The target is a bacterial DUF2000 domain-containing protein.

Target sequence: MEKKCVIVIDSELPTGLIANTAAVLALTLGNRIKDIIGPNVIDGDGNIHEGITTIPFPILKSKEVNIKELRNIIGSEYPDLYLVDFSNAAQTTKNYDDYTHKIAQYTTNELKYLGIAVYGDKKKINKLTGNLPLLR

Starting nanobody, numbered sequentially along the chain: QVQLQESGGGLVQAGGSLRLSCTTSGFTGIIELMSWFRQAPGEEREFVGRILLASGSARYADSVKGRFTISRDNAKNTFYLQMNSLKTEDTAVYYCAARDSDSPELYWGQGTQVTVSS

Computed backbone of the complex, before any changes:
Amino acid sequence: MEKKCVIVIDSELPTGLIANTAAVLALTLGNRIKDIIGPNVIDGDGNIHEGITTIPFPILKSKEVNIKELRNIIGSEYPDLYLVDFSNAAQTTKNYDDYTHKIAQYTTNELKYLGIAVYGDKKKINKLTGNLPLLR
Amino acid sequence: QVQLQESGGGLVQAGGSLRLSCTTSGFTGIIELMSWFRQAPGEEREFVGRILLASGSARYADSVKGRFTISRDNAKNTFYLQMNSLKTEDTAVYYCAARDSDSPELYWGQGTQVTVSS
């Protein structure tokens, strides 16, 4: 089974929030997915560079309402896909305790999603996200 | 070592009912969801339904909605798929799968055959 990862981000966010959202989602993926980070590498001078992702992370764009719909479809019908989200509950809080408290006050549909990351079967991810454009 | 074991499959006539069981063991994390999938010969594995353990919220594929129900035993190690009003197109190997807090991927059972005859 071939695996794929995509990140879908609200294209209407300011550039700094786009960058931060992508970084936060990728950090979770890097910590949770086995072997996603490759070994250290050596350049032509013999200097060591830290390992980085072994797979591409295409960043696709959409609007918040469409990201929420996609998040709900994946959570309801694709339990075999790994889903990470980043929402207003996380973005507006300064620490994890405050985030935990705030997110508990919202239903899943009340959240405003800045972005999601999806990892798993390539065919399913292409079906769900293949018509979304790259963020340019 | 995580193990899921399906049981309760068999031969049943169209319009009949069958109850599948999935017994779980060896999870080190908290089980967050449990799901049923099925696979007919020559076809891709198909989502049937899933239940979120924290809320009890269940969702089902359109093809089985209203006919199939996922439930959990109070003993906490067994999940069920109650299949009512069975149709010949429900014939498949049925798999249970679960995800815990420690892994992004599902753990899978070995499957149990369900055959619905006309």

All structures here are predictions, and every effect on binding is computed from them rather than measured.

The first mutant is p.Arg99Met, and its predicted affinity is far lower than that of the starting baseline. Arg99, in the binder's CDR3, hydrogen bonds to the backbone of target Pro79, a loop residue. Methionine's side chain cannot donate that bond, which may be why the mutant has no reliable placement on the target.

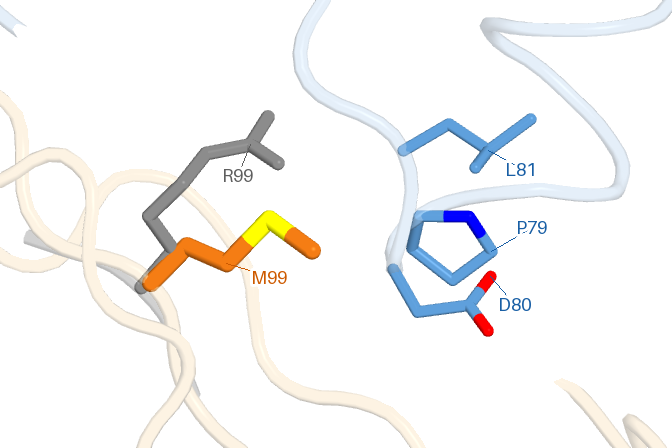
The p.Arg99Met swap overlaid on the baseline pose near target Pro79, Asp80 and Leu81, with the old side chain gray, the new one orange and target residues blue. In every panel, a dashed line is a polar contact in that particular model; the description keeps to bonds found in a majority of the models.

With p.Ser35Gly + p.Leu106Tyr, the modelled interface deteriorates sharply. In the baseline, CDR1 Ser35 rests against target Pro79, and CDR3 Leu106 against target Pro79 and Asp80. Glycine removes a side chain and tyrosine adds a bulky ring, so either could spoil the fit, but the complex is too uncertain to show new contacts.

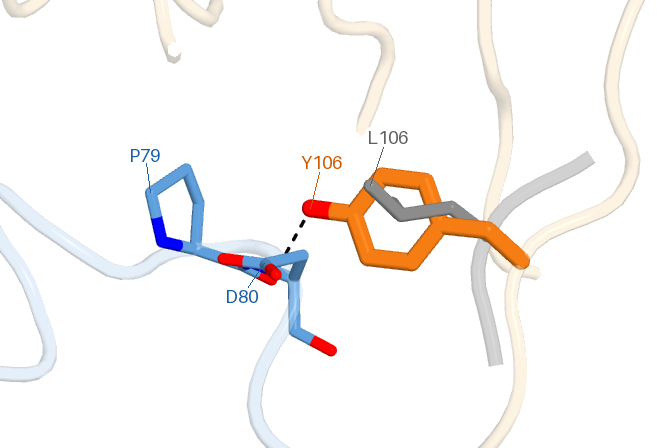
The p.Leu106Tyr swap beside target Pro79 and Asp80.

Next, p.Asp102Glu + p.Leu106Arg makes the modelled interaction much weaker. CDR3 Asp102 only grazes target Arg32, so I suspect the other swap, which puts a long, charged side chain where leucine meets the target's nonpolar Pro79 ring. No dependable binding mode emerges, and the two effects cannot be separated.

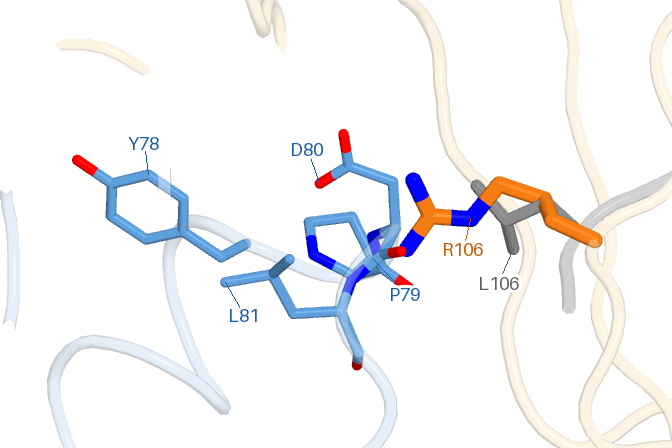
The p.Leu106Arg swap overlaid on the baseline pose, with target Tyr78 through Leu81.

Predicted affinity is also far lower for p.Glu105Ala + p.Leu106Tyr. CDR3 Glu105 forms a salt bridge with Lys3 on a target strand, which alanine cannot do, and tyrosine again replaces the leucine beside target Pro79. Either change could explain why the mutant finds no convincing orientation.

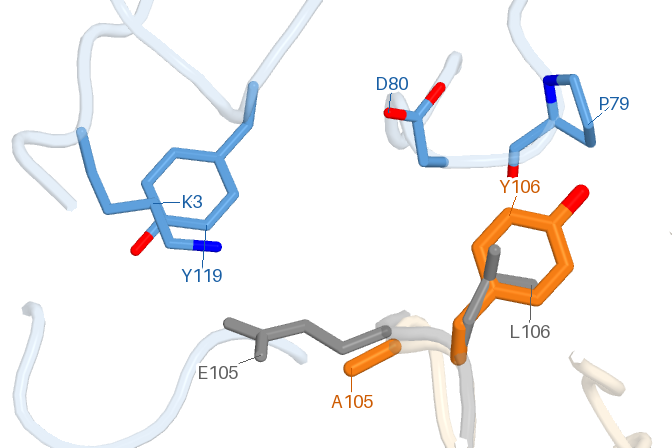
The p.Glu105Ala + p.Leu106Tyr swaps overlaid on the baseline pose near target Lys3, Pro79, Asp80 and Tyr119.

With p.Met34Ile + p.Arg59His, the modelled interface improves, and this becomes the baseline. CDR2 Arg59 touches and hydrogen bonds to Ser76 on a target helix. Histidine still touches that serine, but also contacts target Glu77 and hydrogen bonds there instead. Elsewhere, binder Pro104 loses contact with target Ile33. CDR1 position 34 has no consistent target contact before or after, so the compact histidine's fit against the helix is the likelier cause, though an indirect effect of isoleucine is possible.

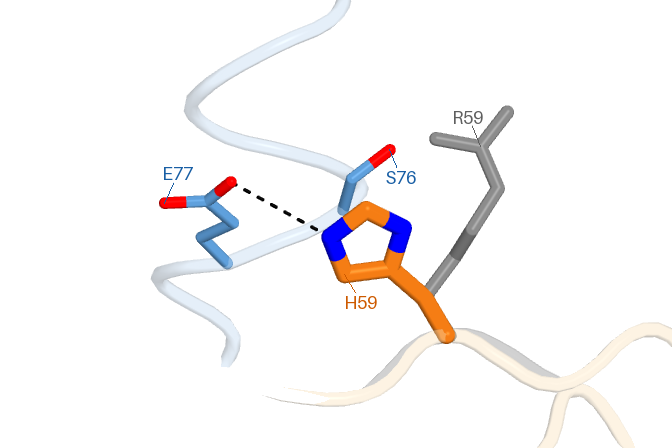
The p.Arg59His swap beside target Ser76 and Glu77.

Adding p.Leu33His in CDR1 gives higher predicted affinity, and the swap is carried forward. Both side chains lie against target Pro79, but the flat imidazole may suit the proline ring better. The benefit could also be indirect, since binder Arg99 now touches target Tyr82 and binder Pro104 regains target Ile33.

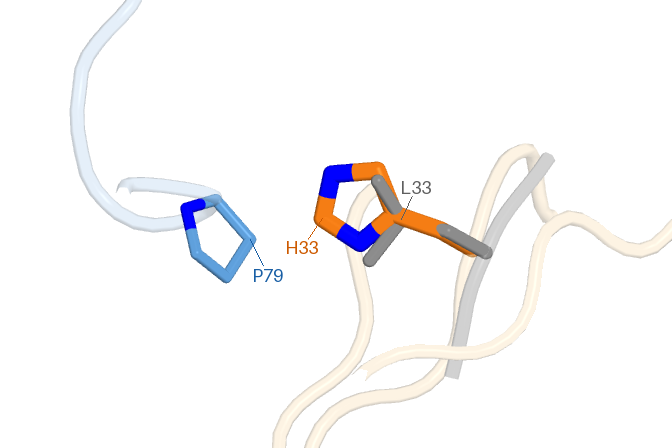
The p.Leu33His swap next to target Pro79.

The p.Glu105Asp mutant leaves predicted affinity about the same, so the baseline keeps glutamate. Both acids form the salt bridge with target Lys3, suggesting that the flexible lysine can accommodate a partner one methylene shorter.

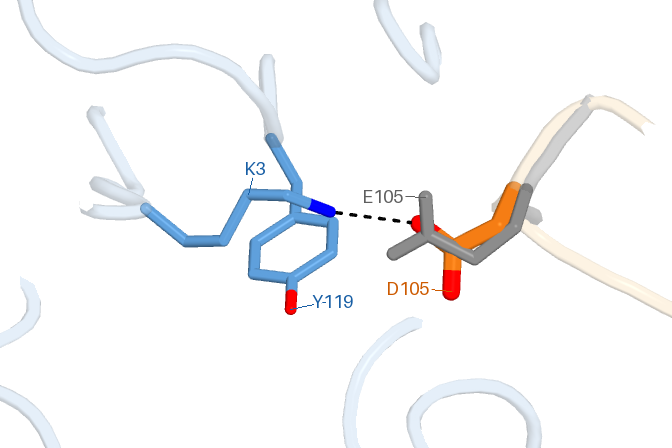
The p.Glu105Asp swap with target Lys3 and Tyr119.

After p.Ser101Val in CDR3, the modelled interaction gets weaker. Binder Ser101 hydrogen bonds through its backbone to target Arg32, whereas valine makes only marginal contact there. Valine has the same backbone groups, so its branched side chain probably shifts the loop away from the geometry that bond needs.

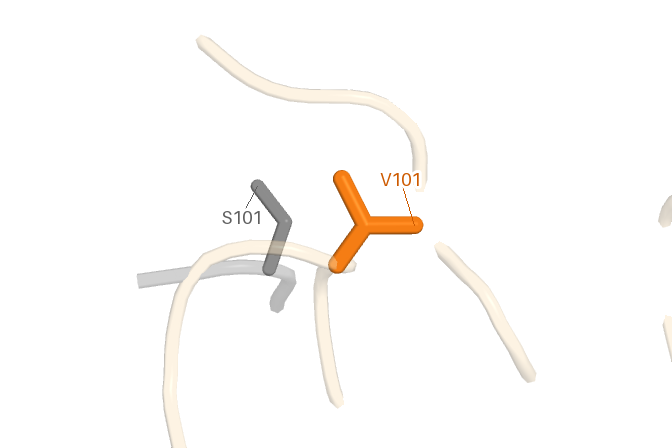
A close-up of the binder's p.Ser101Val swap.

For p.Pro104Ala + p.Leu106Glu, predicted affinity is much lower. CDR3 Pro104 sits against target Arg32, Ile33 and Tyr82, and alanine offers that patch less surface. Glutamate at binder position 106 would also bring a negative charge near target Asp80. Both are plausible costs, although the mutant's placement is too doubtful to check them.

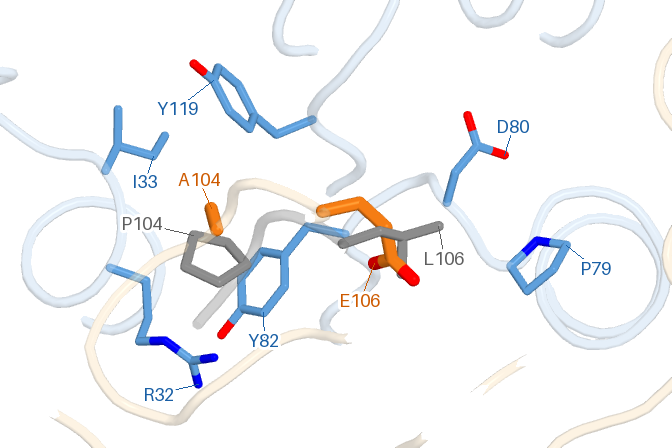
The p.Pro104Ala + p.Leu106Glu swaps among target Arg32, Ile33, Pro79, Asp80 and Tyr82.

The modelled interaction gets stronger with p.Asp102Ser + p.Pro104Val, and both swaps join the baseline. Valine keeps the proline's contacts with target Arg32, Ile33 and Tyr82 and also reaches target Tyr119. Binder Ser103 gains a backbone hydrogen bond to target Arg32, while binder position 102 still only brushes that arginine. Valine may fill this largely hydrophobic patch better while freeing the backbone from proline's ring, but this pair alone cannot assign the credit.

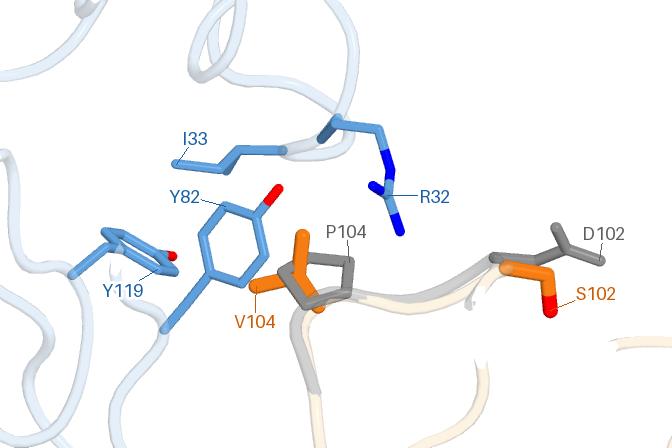
The p.Asp102Ser + p.Pro104Val swaps with target Arg32, Ile33, Tyr82 and Tyr119.

In CDR2, p.Arg50Tyr + p.His59Asn makes the modelled interface deteriorate badly. Tyrosine preserves the arginine's hydrogen bond to the target Gly75 backbone and its contact with Pro79, and adds packing against target Gly75 and Ser76. Asparagine, however, loses target Glu77 and scarcely reaches Ser76, and binder Leu106 comes off target Pro79. Target Arg32 gains a salt bridge from binder Glu32 and a backbone hydrogen bond from binder Asp100, but these apparently cannot offset the losses.

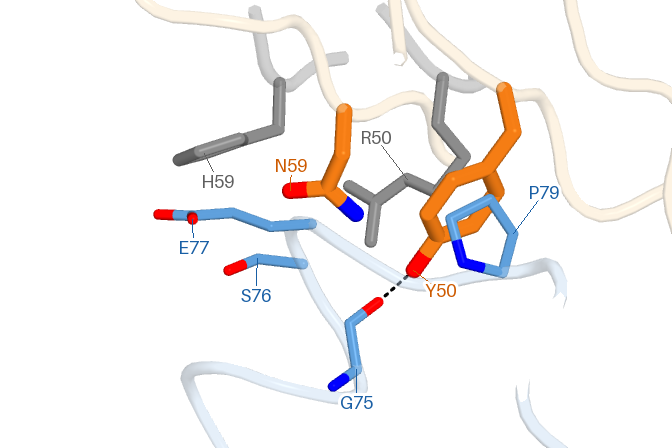
The p.Arg50Tyr + p.His59Asn swaps beside target Gly75, Ser76, Glu77 and Pro79.

On its own, p.Ser35Met gives far lower predicted affinity. The small serine sits directly against target Pro79, and with methionine the binder has no trustworthy docked position. The simplest reading is that a long side chain has no room here.

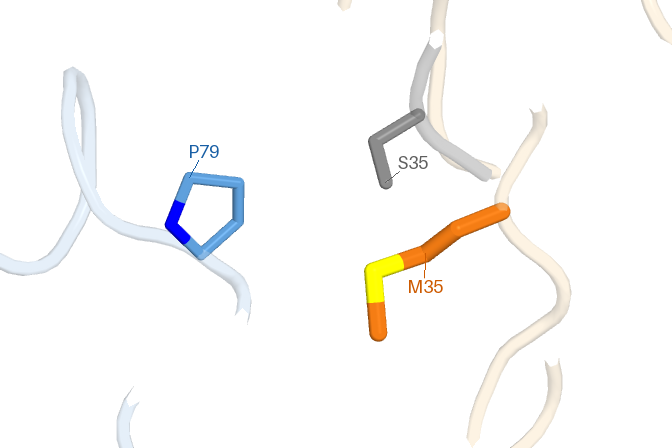
The p.Ser35Met swap next to target Pro79.

Restoring two starting residues with p.His59Arg + p.Val104Pro makes the modelled interaction much weaker. Arginine touches target Ser76 but lacks histidine's contact and hydrogen bond with target Glu77. Proline gives up target Tyr119, and the backbone bond from binder Ser103 to target Arg32 disappears. Losses at both sites probably contribute.

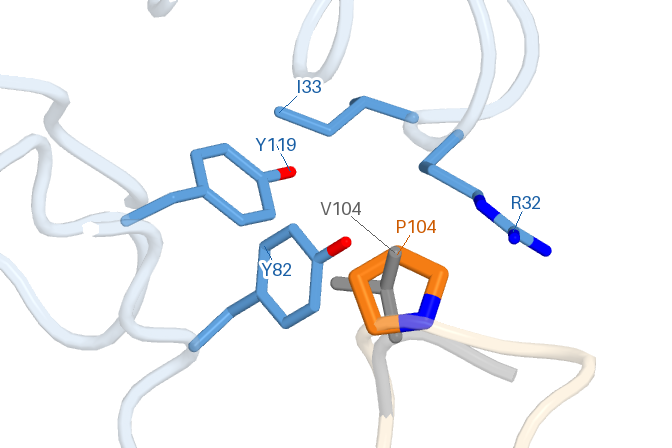
The p.Val104Pro swap with target Arg32, Ile33, Tyr82 and Tyr119.

The modelled interface deteriorates severely with p.His33Ala + p.Arg99Ile. In this baseline, binder His33 leans on target Pro79, while binder Arg99 hydrogen bonds to the backbones of target Pro79 and Leu81 and lies against Tyr82. Alanine removes the ring, and isoleucine cannot make those bonds. The resulting complex is too uncertain to interpret, as it was with methionine at binder position 99.

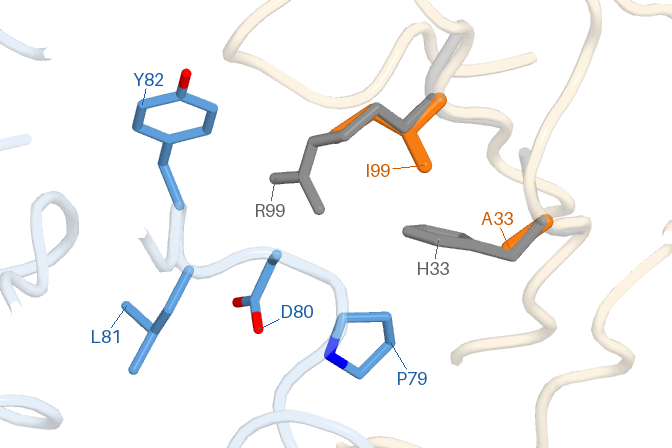
The p.His33Ala + p.Arg99Ile swaps overlaid on the baseline pose near target Pro79 through Tyr82.

With p.Leu106Tyr alone, predicted affinity is far lower. Leucine fits against target Pro79 and Asp80, whereas tyrosine leaves no credible bound arrangement, perhaps because its rigid ring crowds the loop. This swap could therefore account for both earlier double mutants containing it, leaving the effects of p.Ser35Gly and p.Glu105Ala unknown.

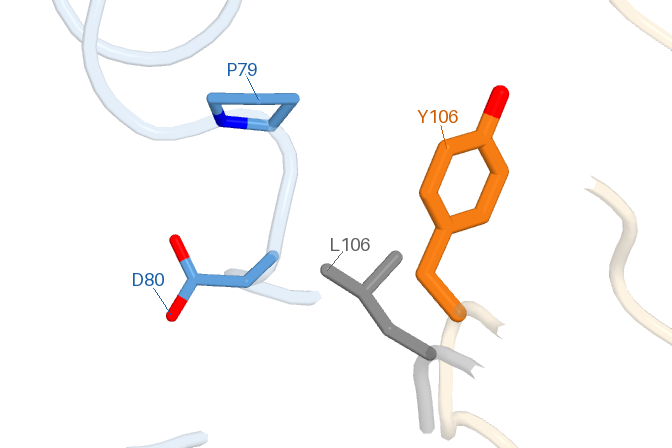
The p.Leu106Tyr swap near target Pro79 and Asp80.

Combining p.Val104Pro + p.Glu105Asp yields a weaker modelled interaction. Aspartate keeps the salt bridge to target Lys3, but proline again loses target Tyr119, and binder Ser103 loses its bond to target Arg32. Since p.Glu105Asp made little difference earlier, proline is the likely cause. The larger drop when proline came with p.His59Arg suggests that binder His59 matters too.

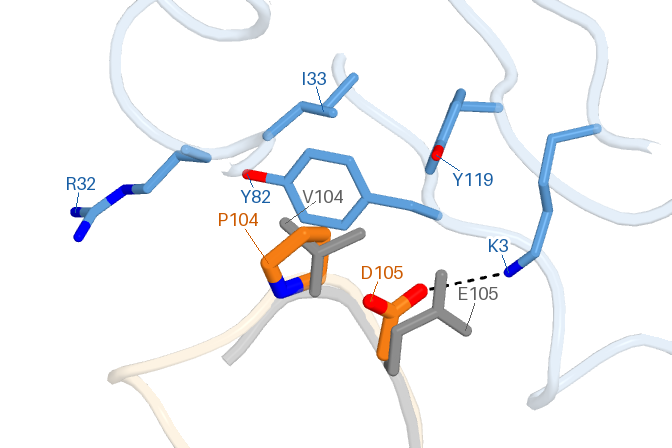
The p.Val104Pro + p.Glu105Asp swaps with target Lys3, Arg32, Ile33, Tyr82 and Tyr119.

The best design of the series carries p.Leu33His + p.Met34Ile + p.Arg59His + p.Asp102Ser + p.Pro104Val. Its predicted affinity is far higher than the starting nanobody's, and its interface is modelled with confidence.

Final sequence: QVQLQESGGGLVQAGGSLRLSCTTSGFTGIIEHISWFRQAPGEEREFVGRILLASGSAHYADSVKGRFTISRDNAKNTFYLQMNSLKTEDTAVYYCAARDSSSVELYWGQGTQVTVSS

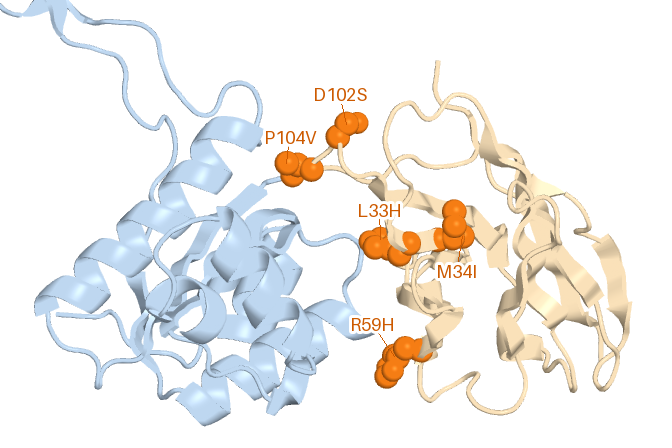
The whole final complex, with the target pale blue, the binder pale orange and side chains that differ from the start as orange spheres.

Against this target, the predictions favor a binder that closely surrounds the Pro79 loop. On the binder, that means histidine over leucine at 33, a small serine at 35 and leucine at 106, alongside framework Phe37 and Phe47. Binder Arg99 and Arg50 add hydrogen bonds to the target backbone, although only Arg99 was swapped in isolation.

Around that core, the models prefer binder His59 against target Ser76 and Glu77, and a branched hydrophobic Val104 against target Ile33, Tyr82 and Tyr119. They also favor a CDR3 backbone that can bond to target Arg32 from Ser101 and Ser103. Either acid at binder position 105 pairs with target Lys3, and framework Glu44 pairs with target Lys123 in the final model.

The predictions argue against methionine at binder position 35 or 99, valine at 101, proline at 104 and tyrosine at 106. Charged residues at 106, and Tyr50 together with Asn59, also look unfavorable, though that evidence comes only from paired swaps.